# Shaping a minibinder against a DipZ C-terminal domain

The target was a protein from Actinomycetota annotated as containing a DipZ thioredoxin-like C-terminal domain, and the sequence used may represent just one domain of it.

Target sequence: MPLNGFALDGVWRVADESATARGGSALEAHFQARRVFLVLSSKGNRRRAVRVLLDGRPVSAAEAGADVRDGRLEVAAQRLYRLVSLPEVEDRTLRLELPPDVTGYAFTFG

The site consisted mostly of β-strands, taking in the target's N-terminal stretch from Leu3 to Ala19 and its last strand, Gly104 to Gly110. It offered hydrophobic side chains such as Phe6, Leu8 and Phe107 alongside the charged Arg13, Asp16 and Glu17. The starting design was a 77-residue minibinder with five strands and a helix.

Starting sequence: VKEDEDKDYRIIETKEYPLDENFTVFIFRGDDGKKFYALEMKRPSKNKNEPDSEFYFAKSESKLKKKLKELEEELEQ

Predicted structure:
């Protein structure tokens, strides 16, 4: 299976240095790191839930970054969100399932 | 009024183009043929205060090239 290191799925609106989910939207990233951070925003600062999966399963409490509960990230204000925190570096595949009007800017692994 | 920024595009394809050990380009194709980009930078893992890798979106090839030049200059420091 040709898994790219980074892929977008579904409907998106693309701006100069960001992408906004618009329907059926998902983002996948293959990473080798212990932590994953992403700058996200939500239109109008309304709380919108993003599902966070590792290797096809909702991230567990042991894998979750500080901003994730029950495999979900509530995005509102534009800031750096902490999605994944592992005890050591691992080779994993991140999948985000985003509702409409959530915008992604940059990803940081490490 | 912005020319092309207000359209929604269904992404049908992603292709990966490694450039070297530090940079990889991703090209996304919408169902209308329009292309969008992302750039991955992998840092040498020698500075604990810097991330191991970062991804950036770019709307156009010219924006991608500009970002790549900026990041290449950053790595030379």

Every structure and every effect on binding described here was predicted by computer, and none was measured. Each step made two swaps in the parent, meaning the best design so far. All swaps refer to the binder.

## Step 1: D6E and P51R

With D6E and P51R, predicted binding was essentially unchanged. Both positions lay in binder loops. Pro51 had rested against the target's Thr108, whereas Arg51 made a backbone hydrogen bond with Gln32. Glu6 reached the target's Ala15, where Asp6 had only grazed Arg13. Meanwhile the binder's Asp52 lost its backbone bond to Phe109, so gains and losses may have cancelled. The parent was kept.

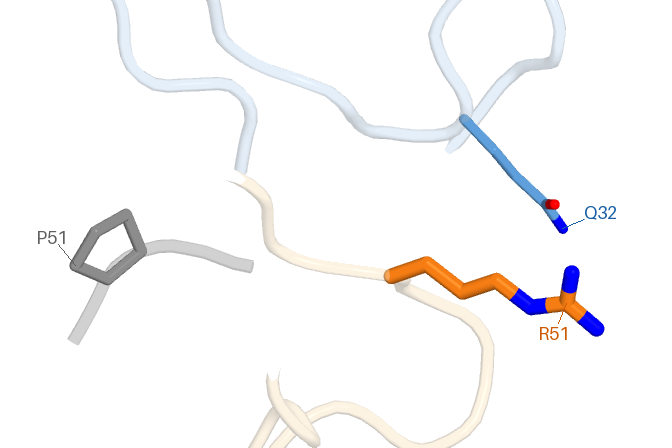
P51R near the target's Gln32, with the old binder overlaid on the new pose; in the close-ups, old side chains are gray, new ones orange and target residues blue. Each close-up shows one of several predicted models, with close polar atoms joined by dashes; a bond that most other predictions lack is treated as absent in the text.

## Step 2: K7M and K59Q

The design carrying K7M and K59Q was predicted to bind more weakly, and it was set aside. Met7, like the loop lysine before it, only brushed the target's Trp12 and Arg13. Gln59 preserved the contacts of Lys59 with the target's Ala15 and Asp16 and added a hydrogen bond to the backbone of Val14. The binder's Ile11 lost Trp12 and its Phe57 lost Leu8, but both losses had also occurred in step 1, so the contacts did not explain the decline.

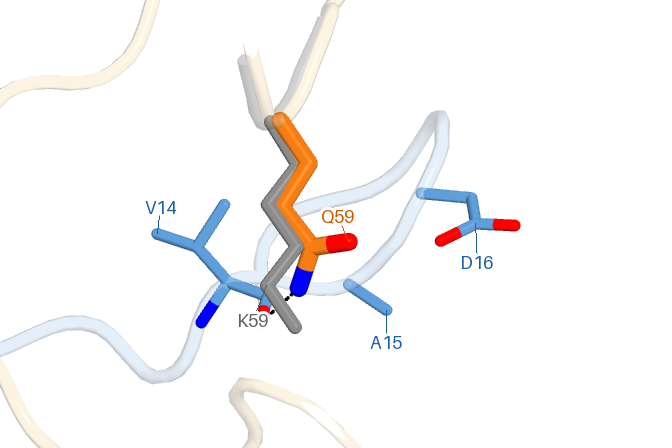
K59Q beside the target's Val14, Ala15 and Asp16.

## Step 3: S53P and E54F

S53P and E54F sharply reduced predicted binding. Ser53, in the binder's fifth strand, had paired backbone to backbone with the target's Phe109, and Pro53 lost that bond. Proline has no amide hydrogen to donate and fits poorly in a strand, making it the likelier culprit, although the swaps were not separated. Phe54 packed on the target's Phe107, which Glu54 had scarcely reached, but the binder's Thr14 and Glu16 lost their hydrogen bonds to Asn4 and Gly5. Neither swap was retained.

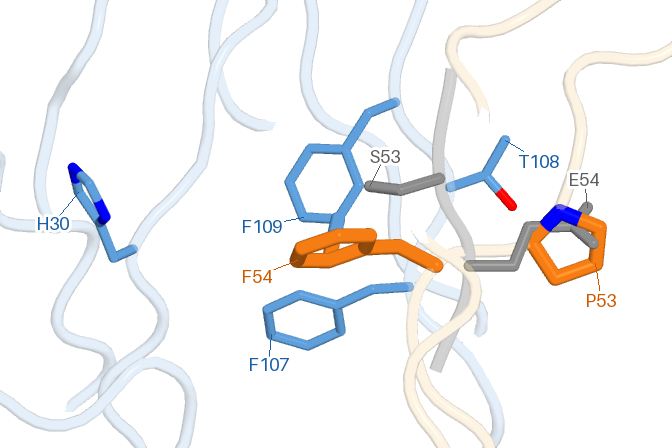
S53P and E54F with the target's His30, Phe107, Thr108 and Phe109, the old binder overlaid on the new pose.

## Step 4: E54T and F55Y

Predicted binding was improved by E54T and F55Y, and this design became the parent. Thr54 formed a hydrogen bond with the target's Thr108, which the glutamate had only skimmed. Threonine favors β-strands, and its short polar side chain plausibly suited this neighbor. Tyr55 gave up packing on the target's Phe107 but kept the backbone bond to it, along with ring contacts to Phe6 and Phe109. The binder's Lys48 also settled against Ala33 and Val89. Either swap could have contributed.

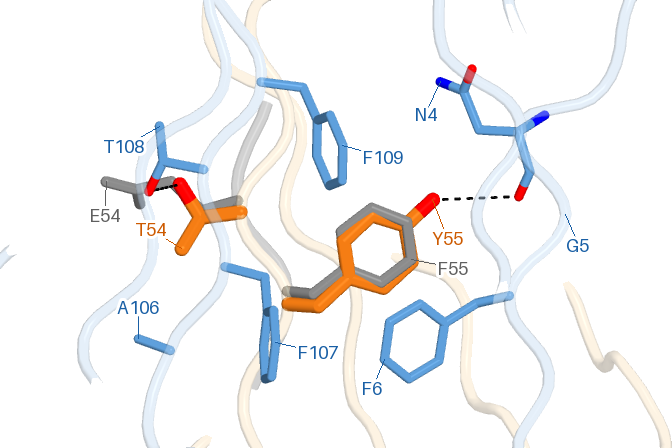
E54T and F55Y with the target's Asn4 to Phe6 and Ala106 to Phe109.

## Step 5: K48M and A58M

Introducing K48M and A58M greatly reduced predicted binding, so the parent stayed. Lys48 had reached from a loop to the target's Ala33, Val89 and Gly110, while Met48 made no lasting contact. Because Gly110 ended the modelled chain, a positive charge may have suited that spot. In the fifth strand, Met58 merely brushed the target's Val14 to Asp16, adding bulk to Ala58 with little to pack against. The blame could not be divided.

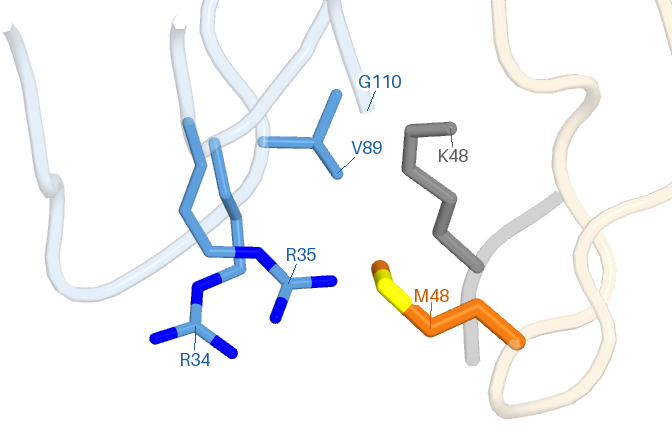
K48M with the target's Arg34, Arg35, Val89 and Gly110, the old binder overlaid on the new pose.

## Step 6: I11T and F28G

The I11T and F28G variant was predicted to bind far more weakly and was discarded. Phe28, in the third strand, had covered the target's Phe6, Ala7 and Leu8; glycine touched none of them steadily. Loop residue Ile11 had packed on Leu8 and paired with the backbone of Gly10, whereas Thr11 packed on Ala7 and hydrogen-bonded to Leu8 and Asp9. The pose shifted, and the binder's Asp8 lost its salt bridges to Arg13 and Arg22. Stripping hydrophobic cover from the target's Leu8 probably unsettled the interface.

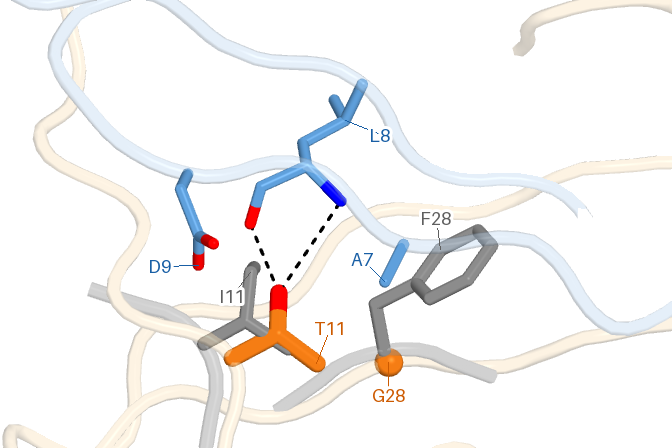
I11T and F28G near the target's Ala7, Leu8 and Asp9, the old binder overlaid on the new pose.

## Step 7: K7E and E50P

K7E and E50P gave a design predicted to bind more tightly, and both were carried forward. Glu50 had packed on the target's Gln32; Pro50 reached Val89 as well, while the binder's Lys48 let go of Ala33 and Val89. Here proline sat in a loop, where its rigidity may have helped. Glu7 lightly touched the target's Trp12 to Val14, where Lys7 had no steady partner. A negative charge near Arg13 could have been favorable, though no salt bridge formed.

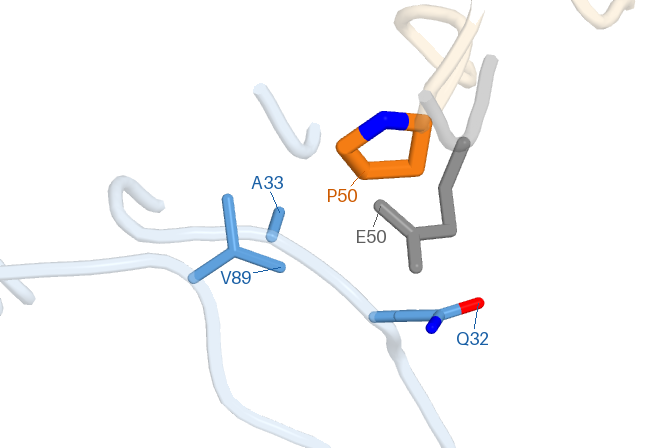
E50P beside the target's Gln32, Ala33 and Val89.

## Step 8: E40R and M41F

After E40R and M41F, predicted binding stayed about the same, as did the parent. Neither original residue, both in the fourth strand, had a steady contact with the target. Arg40 only grazed the target's Gly5, and Phe41 found no partner. These positions appeared to lie outside the working interface.

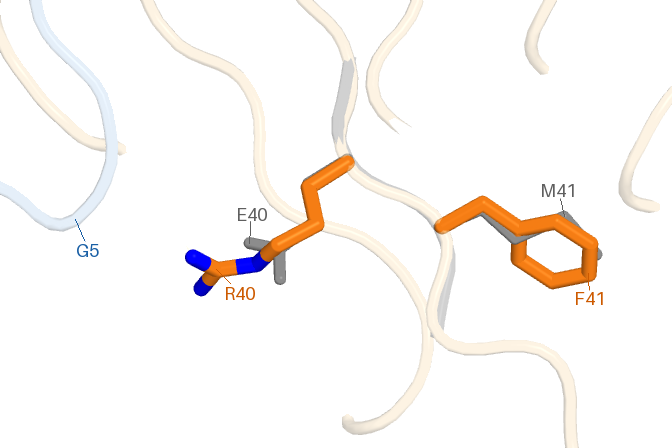
E40R and M41F with the target's Gly5.

## Step 9: K15I and E16M

The swaps K15I and E16M left predicted binding effectively unchanged and were not adopted. In the second strand, Ile15 lost the faint contact that Lys15 had made with the target's Asn4. Met16 could not reproduce the hydrogen bond from Glu16 to the backbone of Gly5 and only skimmed the target's Leu3 to Gly5. That bond therefore seemed dispensable.

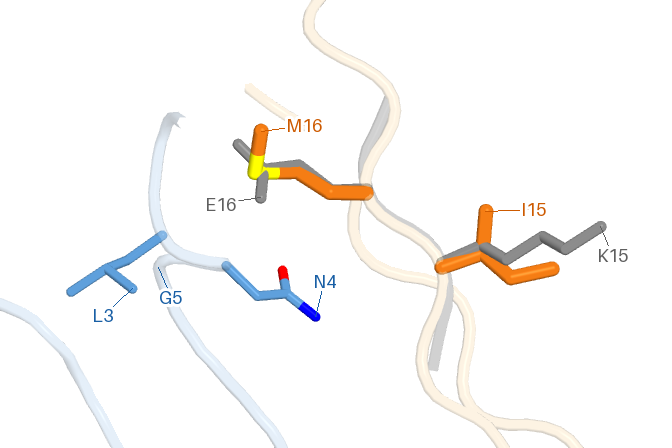
K15I and E16M near the target's Leu3, Asn4 and Gly5.

## Step 10: I11V and K63I

Combining I11V with K63I improved predicted binding and produced a new parent. The binder's Val11 kept both the packing on the target's Leu8 and the backbone bond with Gly10, and Phe57 regained contact with Leu8. In the helix, Ile63 still packed on the target's Asp16 but gave up the salt bridge made by Lys63. Exposed salt bridges often contribute little because water competes for both charges, which may explain why the loss was affordable. Neither swap was tested alone.

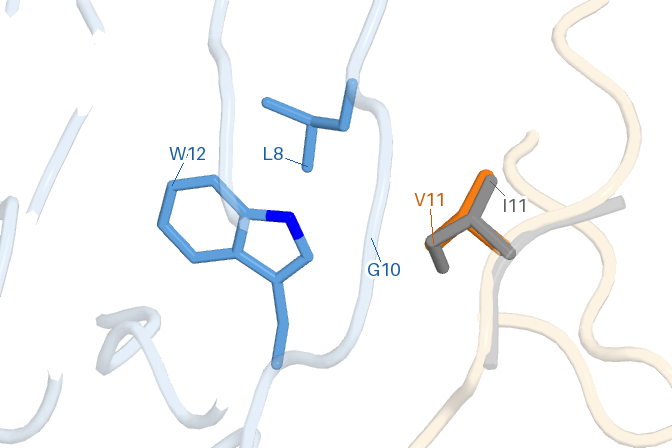
I11V with the target's Leu8, Gly10 and Trp12.

## Step 11: E16M and A38L

E16M, now paired with A38L, reduced predicted binding, and the pair was dropped. Met16 again lost the bond to the target's Gly5. Since that swap had been tolerated in step 9, suspicion fell on Leu38, in the fourth strand. It packed on the target's Phe6 just as alanine had, but its bulk may have pushed the surfaces apart: the binder's Thr14 lost Asn4 and Ala7, and Lys48 lost its hydrogen bond to Gly110.

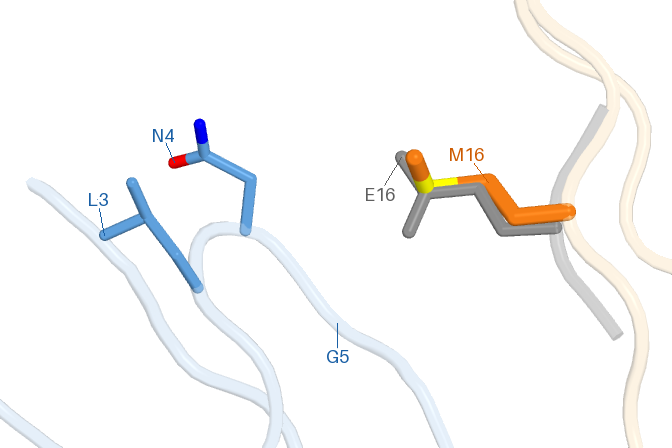
E16M beside the target's Leu3, Asn4 and Gly5.

## Step 12: E40R and K67Q

With E40R and K67Q, predicted binding was level with that of the parent, which remained in place. Arg40, like Glu40, made no steady contact. On the helix, Gln67 replaced the salt bridge between Lys67 and the target's Glu17 with simple packing, and the binder's Ile63 also reached Glu17. A second charge pair on this acidic loop thus appeared optional.

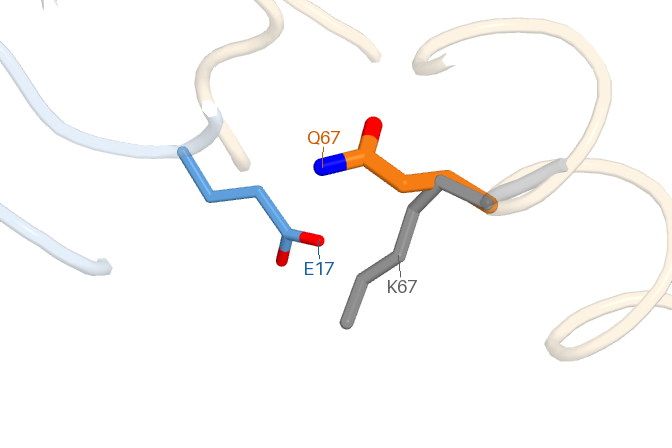
K67Q beside the target's Glu17.

## Step 13: F28M and K59H

F28M and K59H made no real difference to predicted binding and were not kept. Met28 lost the phenylalanine's contacts with the target's Phe6 and Ala7 but, unlike glycine in step 6, still covered Leu8. A sizeable hydrophobic side chain seemed to suffice. His59 matched the lysine's packing on the target's Val14, Ala15 and Asp16 and preserved the backbone bond with Asp16.

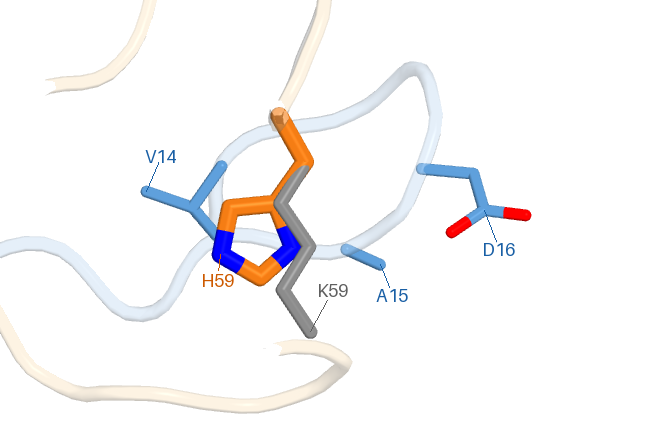
K59H with the target's Val14, Ala15 and Asp16.

## Step 14: F57P and I63W

The design with F57P and I63W was predicted to bind more weakly, leaving the parent in place. Phe57, in the fifth strand, had contacted the target's Phe6, Leu8, Glu17 to Ala19, Gly104 and Phe107. Pro57 reached only Ser18, Tyr105 and Phe107. Trp63 added a hydrogen bond to the target's Asp16 and packing on Glu17, so the loss of the well-surrounded Phe57 ring was the more likely cause.

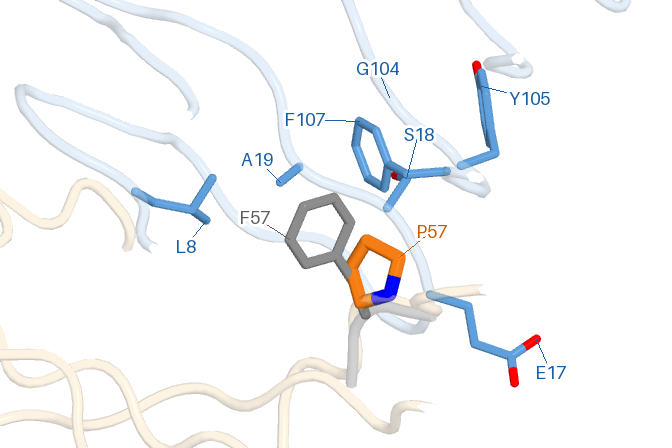
F57P among the target's Leu8, Glu17 to Ala19, Gly104, Tyr105 and Phe107.

## Step 15: E16V and A58R

Predicted binding was reduced with E16V and A58R, and neither was retained. Val16 lost the bond to the target's Gly5 and made no steady contact. Arg58 formed a salt bridge with the target's Glu17, but the binder's Phe57 lost that same residue, Phe28 lost Ala7, and Thr14 lost its bond to Asn4. As in step 5, enlarging Ala58 accompanied a decline, hinting at limited room, although both tests included another swap.

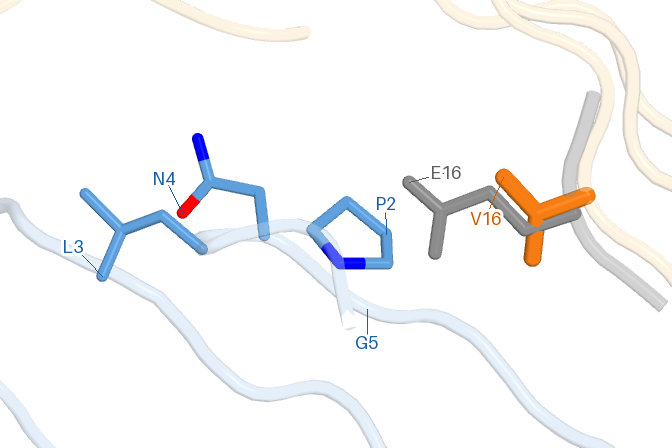
E16V near the target's Pro2, Leu3, Asn4 and Gly5.

## Step 16: E7Y and D8V

E7Y and D8V left predicted binding about where it was, and the parent stood. Tyr7 kept a backbone bond with the target's Val14 that Glu7 made in this parent. In the first strand, Val8 still packed on the target's Arg13 but lost the salt bridge from Asp8 and the contact with the target's Val11. The binder's Glu3 gained a salt bridge to Arg22, perhaps compensating.

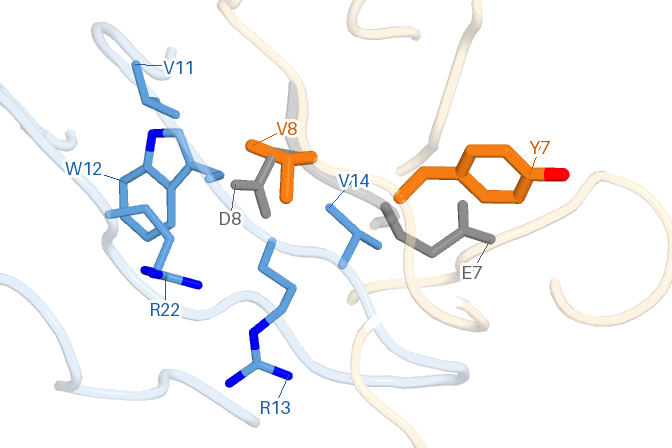
E7Y and D8V with the target's Val11 to Val14 and Arg22.

## The final design

The best design came from step 10 and carried K7E, I11V, E50P, E54T, F55Y and K63I. It was predicted to bind far more tightly than the starting design, with a confidently modelled interface.

Final sequence: VKEDEDEDYRVIETKEYPLDENFTVFIFRGDDGKKFYALEMKRPSKNKNPPDSTYYFAKSESILKKKLKELEEELEQ

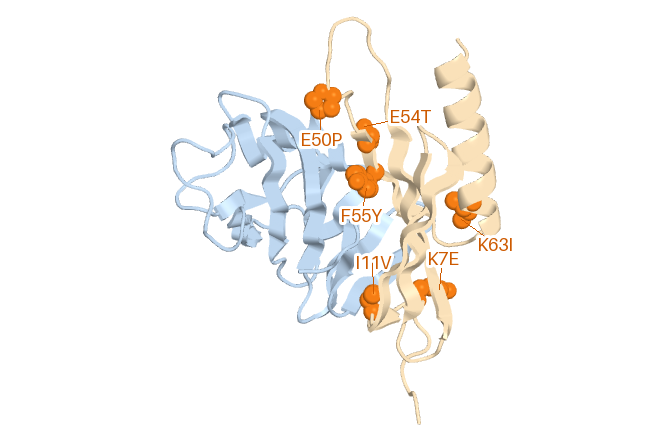
The final complex, with the target pale blue, the binder pale orange and side chains that differ from the start as orange spheres.

## What the target asks of a binder

The predictions favored backbone pairing on both sides of a hydrophobic patch. Binder residues 7, 9 and 11 paired with the target's Val14, Trp12 and Gly10, while 53 and 55 paired with Phe109 and Phe107. The target's Phe6 and Leu8 were best covered by aromatic rings at binder positions 55 and 57, phenylalanine or methionine at 28, a branched hydrophobic residue at 11 and a small alanine at 38.

At the rim, the favored binder had threonine at 54 facing the target's Thr108, proline at 50 against Val89, lysine at 48 near Gly110, and isoleucine at 63 on Asp16. Individual salt bridges seemed to matter less than packing and strand pairing.

Although swaps were always tested in pairs, the predictions argued against proline at strand positions 53 and 57, glycine at 28, removal of Lys48, and added bulk at 38 or 58.